How does a binder grip a surface that is oily in some places and polar in others? The site on this target, a gp53-like domain-containing protein from Pseudomonas fluorescens, mixes tryptophan, leucine and proline side chains with polar and charged groups. A binder must cover the nonpolar parts without leaving buried polar groups short of partners. The structures and binding effects described here are computed, not measured, and may be mistaken.

Target sequence: MAANGWRLDKATGLLEQWGSGFCGAESTSAAIDFPTPFAEVYNCFGNKVTPNNQDNDGNASGALAISATQYQLFNDSFTFGATIHWRALGKAPGY

Starting binder, a nanobody: EVQLVESGGGLVQAGGSLRLSCVASGITISSHSLAWYRQPPGNERDWVATIKDDVTLYADSVKGRFTVSRDNAKNTLYLQMNSLEPEDTATYYCWDINSNIWGQGTLVTVSS

Predicted starting complex, target first:
Amino acid sequence: MAANGWRLDKATGLLEQWGSGFCGAESTSAAIDFPTPFAEVYNCFGNKVTPNNQDNDGNASGALAISATQYQLFNDSFTFGATIHWRALGKAPGY
Amino acid sequence: EVQLVESGGGLVQAGGSLRLSCVASGITISSHSLAWYRQPPGNERDWVATIKDDVTLYADSVKGRFTVSRDNAKNTLYLQMNSLEPEDTATYYCWDINSNIWGQGTLVTVSS
Repeated sequence: MAANGWRLDKATGLLEQWGSGFCGAESTSAAIDFPTPFAEVYNCFGNKVTPNNQDNDGNASGALAISATQYQLFNDSFTFGATIHWRALGKAPGY
Repeated sequence: EVQLVESGGGLVQAGGSLRLSCVASGITISSHSLAWYRQPPGNERDWVATIKDDVTLYADSVKGRFTVSRDNAKNTLYLQMNSLEPEDTATYYCWDINSNIWGQGTLVTVSS
């Protein structure tokens, strides 16, 4: 159903979040809210969707956390925009 | 079409309690991730709480005083606010994270 989601491990306070979004050629997206805030982000990463299991231009793309509440997508492909699948891990608020 | 309508705001004295409601249509709230946010006058919007399934997360500033709950039969999200303080004065919004739809908000004013 939803492209974006989150899950909490109640025993540890580990918060996992995921989603996808489009990022244009040679672009960094505007700041995007995580589905729910982290207290602290441990890791944020993403990958470009490659329908043919090939990436002929070899350009960097991904996601980065810019704060505990927001991330950005980036795509250095000179020619093509891309859908980026991202994931983030961190500490949940109040755990 | 997804719509969220908040209600239950008003004027309350410090130390008091208030329950906000967010009635949803176009979604089934039991299958969605939902949140409460608030915007104090002249300030940026602040996160209050998020709920999905049986898991609720709260901002440190409200934990222990505010409780989120749902009534699935009424398709309604609630925010029970206890021990209110003047800094809780804000317009309170509900947000359906899955559809990225916000309500129009309900004003809560806490007097000292």

Numbering runs sequentially along each chain, not by an antibody scheme.

In the starting model, the binder's Thr50, Lys52, Val55 and Leu57, all in CDR2, gather around the target's Trp6, which sits on a strand. The binder's Ser33, in CDR1, hydrogen-bonds to that tryptophan, and its Asp54 forms a salt bridge with the target's Lys10. Binder residues Trp47 (framework) and Ile97 (CDR3) rest against prolines in the target's loops. Each round makes substitutions in the incumbent, the best design so far, and is judged against it.

## Round 1: V55L

Does V55L improve binding to the target?

Prediction: No, it makes binding much worse.

The binder's Val55 lies against the target's Trp6 and Leu8. Leucine is also nonpolar, but it is longer and branches farther from the backbone. The variant cannot be placed reliably on the target, so a poor fit in a tight space is only an inference.

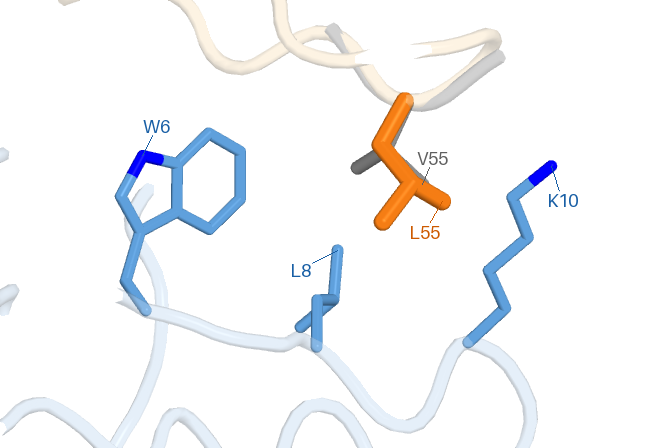
V55L near the target's Trp6, Leu8 and Lys10, with the old side chain gray, the new one orange and target residues blue. Here and below, any dashes link polar atoms that lie close in one sampled model; the text follows the consensus of the predictions, so the two can differ.

## Round 2: V55W

Would I regret ordering V55W?

Prediction: Probably; binding gets far worse.

Tryptophan puts a broad double ring where the binder's compact valine meets the target's Trp6 and Leu8. Again no trustworthy arrangement emerges. Both enlargements suggest that this position has little spare room.

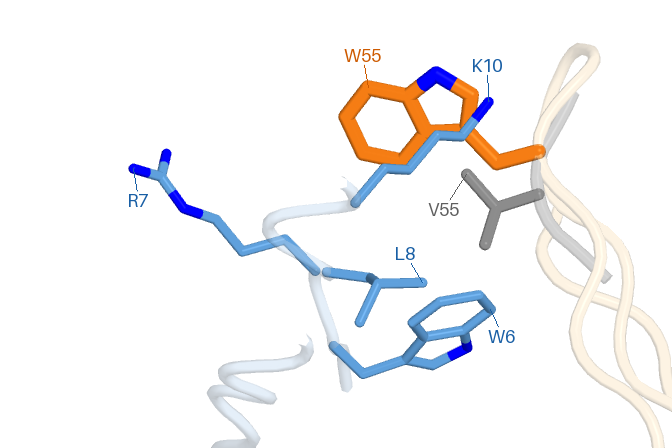
V55W beside target residues Trp6, Arg7, Leu8 and Lys10.

## Round 3: L57G

Plainly put, does L57G help or harm binding?

Prediction: It harms binding severely.

The binder's Leu57 bridges the target's Trp6, Leu15 and Thr36. Glycine removes that side chain and makes the backbone more flexible. Either change could explain why the modelled complex becomes uncertain.

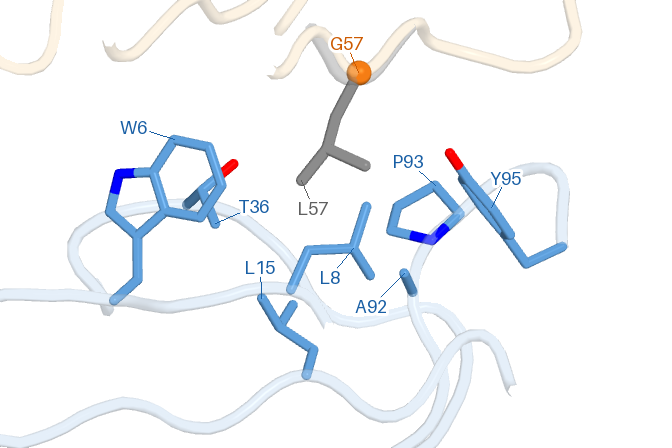
L57G laid onto the earlier design's pose, with target residues including Trp6, Leu15 and Thr36.

## Round 4: S33L

Where does the S33L variant land relative to the incumbent?

Prediction: Far below it.

Leucine cannot make the hydrogen bond that the binder's Ser33 forms with the target's Trp6, and it needs more space. With no dependable model of the complex, the lost bond and an unsuitable shape cannot be told apart as causes.

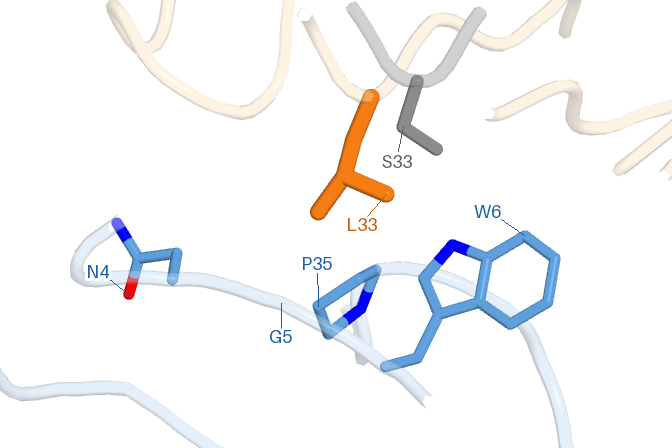
S33L with the target's Asn4, Gly5, Trp6 and Pro35.

## Round 5: I51F/L57I

Assume I51F/L57I is introduced. Does binding drop?

Prediction: Yes, it drops sharply.

The binder's Ile51, in CDR2, only grazes the target's Trp6, so a phenylalanine there might disturb the nanobody's own packing. Isoleucine at 57 moves the branch point of a side chain that reaches the target's Trp6, Leu15 and Thr36. The binding mode becomes unclear, and neither substitution can be blamed alone.

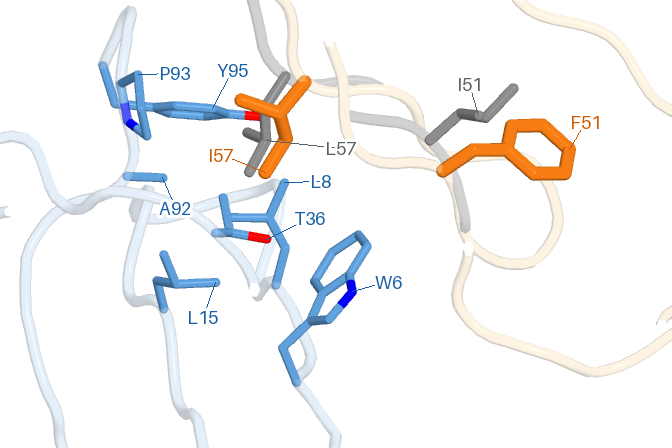
I51F/L57I near target residues including Trp6, Leu15 and Thr36.

## Round 6: Y58W/N98D

Does Y58W/N98D render the binder less effective?

Prediction: No, it binds more effectively.

Both positions are peripheral. In CDR2, the binder's Trp58 only brushes the target's Pro93, as the tyrosine did. In CDR3, Asp98 adds a negative charge and lightly touches the target's Asn4, whereas the asparagine skimmed Ala2. Such faint contacts do not explain the gain or show which substitution supplies it. Both carry forward in the new incumbent.

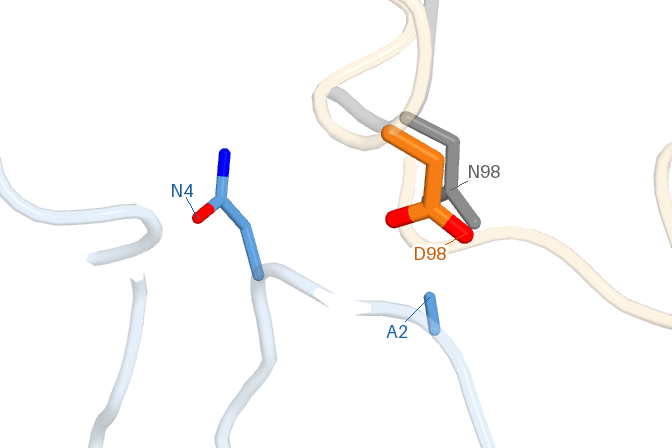
N98D beside the target's Ala2 and Asn4.

## Round 7: K52W/V55F

Does K52W/V55F improve binding?

Prediction: No, binding becomes much worse.

The binder's Lys52 lies along the target's Trp6 and hydrogen-bonds to its backbone, while Val55 touches Trp6 and Leu8. Two large rings now replace these neighbors, and no convincing complex results. Crowding is plausible, given the earlier enlargements at 55, but their effects are not separated.

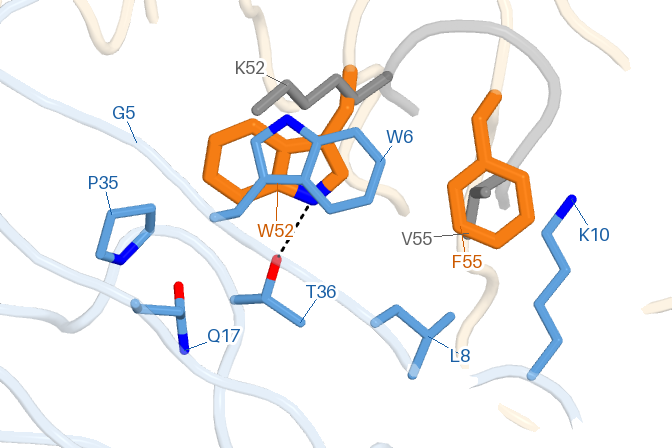
K52W/V55F among target residues including Trp6, Leu8 and Pro35.

## Round 8: K52R/D54T

Is K52R/D54T an order I would regret?

Prediction: Probably; binding falls a long way.

The binder's Arg52 keeps lysine's charge, its contact with the target's Trp6 and the backbone hydrogen bond, and it also reaches the target's Met1. Threonine removes the charge at binder position 54, although in the incumbent Asp54 is already only in marginal contact with the target's Lys10, as Thr54 is. The contacts leave this loss unexplained.

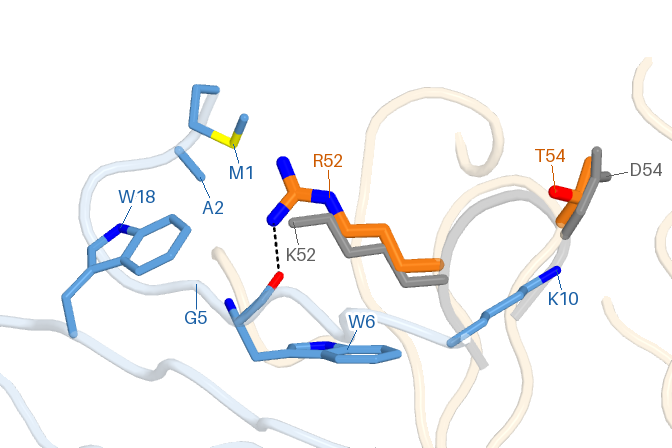
K52R/D54T with target residues including Met1, Trp6 and Lys10.

## Round 9: K52M

Does K52M help or harm binding?

Prediction: It harms binding.

The binder's Met52 lies against the target's Trp6 and Leu8 but gives up the backbone hydrogen bond. Its neighbors slip too: Val55 loses the target's Trp6, and Leu57 loses both Trp6 and Leu15. In this setting, the new nonpolar contact apparently does not repay those losses.

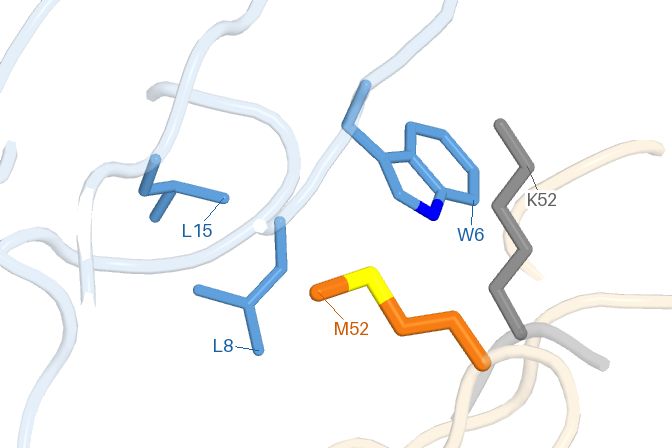
K52M beside the target's Trp6, Leu8 and Leu15.

## Round 10: S33N/L57V

Where does S33N/L57V land relative to the incumbent?

Prediction: A long way below it.

Asparagine at binder position 33 is still polar but may not reproduce serine's hydrogen bond to the target's Trp6. Valine at 57 may be too short to span the target's Trp6, Leu15 and Thr36. The variant's placement is too uncertain to check either idea.

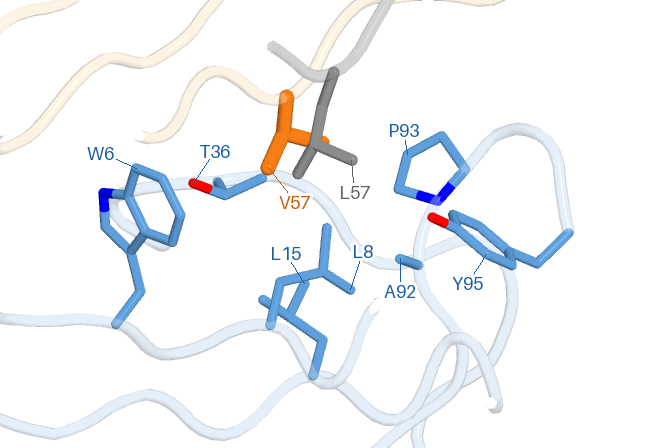
L57V with target residues including Trp6, Leu15 and Thr36.

## Round 11: I97V

Suppose I97V is introduced. Does binding drop?

Prediction: No, it rises.

The binder's Val97 rests on the target's Pro35, just as isoleucine did. It keeps a branched, nonpolar surface against the proline ring with one carbon fewer. A more comfortable fit is possible, though the unchanged contact does not show why. I97V joins Y58W/N98D in the incumbent.

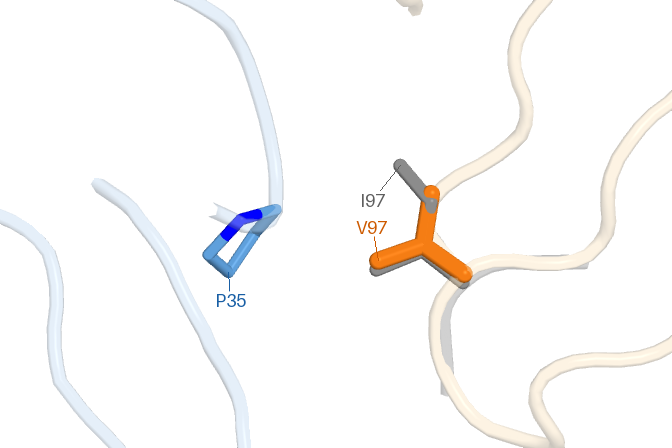
I97V against the target's Pro35.

## Round 12: K52D/L57F/V97P

Does K52D/L57F/V97P make the binder less effective?

Prediction: Yes, far less effective.

The binder's Asp52 still touches the target's Trp6 but loses the backbone hydrogen bond. Phe57 keeps leucine's partners and adds the target's Leu8, Ala92 and Pro93, while Pro97 stays on Pro35. The binder's Ser33 gains packing against Trp6, and its Asp98 bonds to the target's backbone at Ala3 and Asn4, but framework Lys63 loses its bond to the backbone of the target's Gly94.

A carboxylate beside the tryptophan could be costly, as could proline's constraint on CDR3. Broader contact evidently does not guarantee better predicted binding.

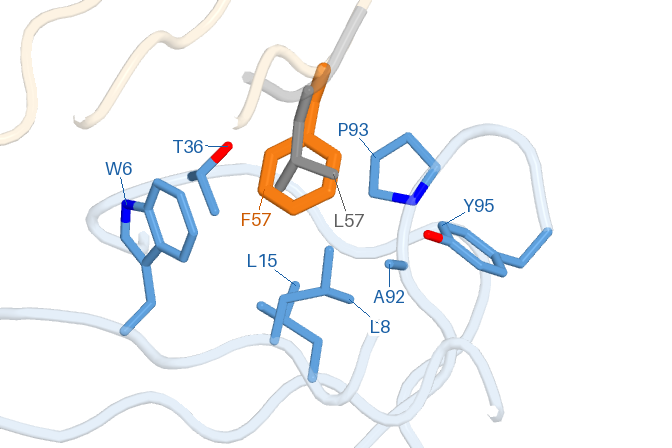
L57F, from the triple variant, near target residues including Trp6, Leu8, Ala92 and Pro93.

## Round 13: L57F

Does L57F alone improve binding?

Prediction: No, it makes binding worse.

The binder's Phe57 again reaches beyond the target's Trp6, Leu15 and Thr36 to Leu8, Ala92 and Pro93. Binder Ser33 again settles against Trp6, and binder Lys63 loses its bond to the target's Gly94. The larger ring may shift the interface in a way these neighbors accommodate poorly.

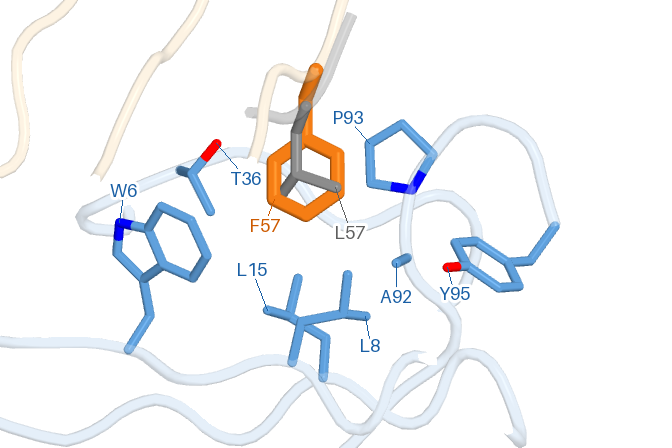
L57F among target residues including Trp6, Leu15, Ala92 and Pro93.

## Round 14: T50S/V55W/L57R

Would I regret ordering T50S/V55W/L57R?

Prediction: Probably; binding is far weaker.

The binder's Thr50 touches the target's Trp6 and hydrogen-bonds to Thr36; serine keeps the hydroxyl but drops the methyl group. Arg57 brings charge to a largely nonpolar patch, and V55W has already fared badly alone. No credible complex is obtained, so the individual costs remain unknown.

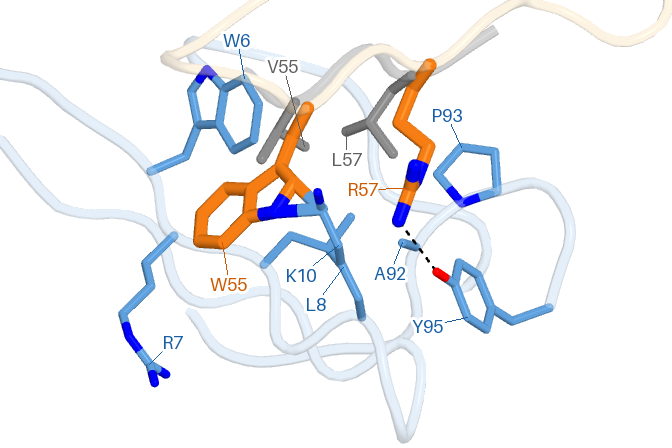
V55W and L57R near target residues including Trp6, Leu8 and Pro93.

## Round 15: S33I/K52M/L57F

Plainly put, does S33I/K52M/L57F help or harm binding?

Prediction: It helps.

The binder's Ile33 trades serine's hydrogen bond for packing against the target's Asn4, Trp6 and Pro35. Met52 gives up lysine's backbone bond and lies across the target's Trp6, Pro35 and Thr36. Phe57 leaves Trp6 and Leu15, keeps Thr36 and meets the target's Leu8, Ala92, Pro93 and Tyr95.

Elsewhere, binder Asp53 gains contact with the target's Trp6, binder Trp95 meets the target's Asp33, and binder Asp98 hydrogen-bonds to the target's Asn4. The binder's Thr50 lets go of Trp6, and its Val55 of Leu8.

K52M and L57F each lower predicted binding alone, so the gain seems to depend on a joint repacking. S33I is never tested alone and cannot take sole credit. All three carry forward.

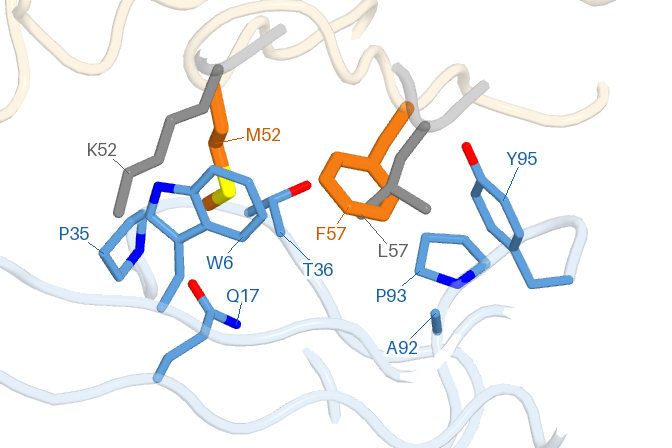
K52M and L57F with target residues including Trp6, Pro35, Thr36, Pro93 and Tyr95.

## Round 16: M52Y/V97F

Where does M52Y/V97F land relative to the incumbent?

Prediction: Far below it.

The binder's Tyr52 touches the target's Gly5 and Trp6, abandoning Pro35 and Thr36. Phe97 keeps the target's Pro35 and adds Asn4 and Phe34. The binder's Ile33 and Asp53 lose Trp6, with Ile33 now touching Gly5. Binder Thr50 and Phe57 regain Trp6, but Thr50 loses its hydrogen bond to the target's Thr36. Together, the two rings seem to push the previous arrangement out of register.

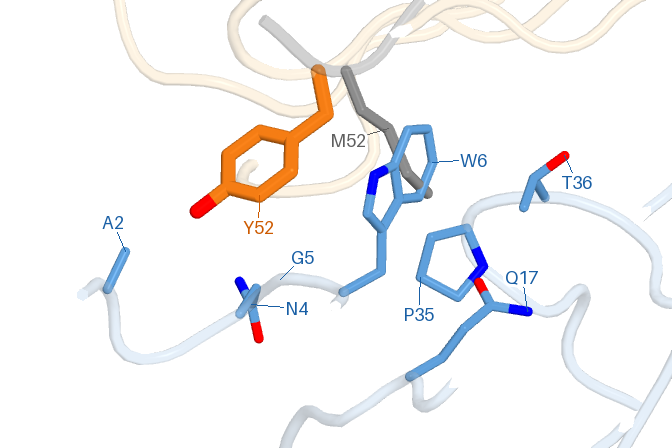
M52Y near target residues including Gly5, Trp6, Pro35 and Thr36.

## What the target wants

The best design is the Round 15 incumbent, S33I/K52M/L57F/Y58W/I97V/N98D. It is predicted to bind far better than the start, with moderate confidence in its modelled interface.

Final sequence: EVQLVESGGGLVQAGGSLRLSCVASGITISSHILAWYRQPPGNERDWVATIMDDVTFWADSVKGRFTVSRDNAKNTLYLQMNSLEPEDTATYYCWDVDSNIWGQGTLVTVSS

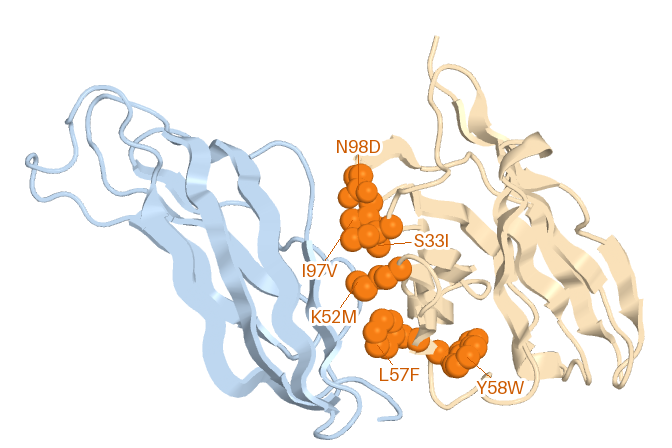
The final complex, with the target pale blue, the binder pale orange and side chains that differ from the start as orange spheres.

The predictions favor closely fitted nonpolar cover for the target's Trp6 and its prolines. On the binder, that means branched Ile33 and flexible Met52 across Trp6 and Pro35, together with aromatic Phe57 toward Leu8, Pro93 and Tyr95. These three are favored as a set. Compact valines suit binder position 55, against Trp6, and position 97, against Pro35, while binder Trp47 covers Pro37 and Pro93. Hydrogen bonds complete the interface, from binder Thr50 to the target's Thr36 and from binder Asp98 to the target's Asn4, although Asp98 is only ever introduced alongside Trp58.

The predictions argue against enlarging binder position 55, stripping the side chain from 57, or introducing leucine at 33, methionine at 52 or phenylalanine at 57 alone. Aromatic or acidic residues at 52, arginine at 52 or 57, and proline or phenylalanine at 97 also look unpromising, though the evidence comes only from combinations.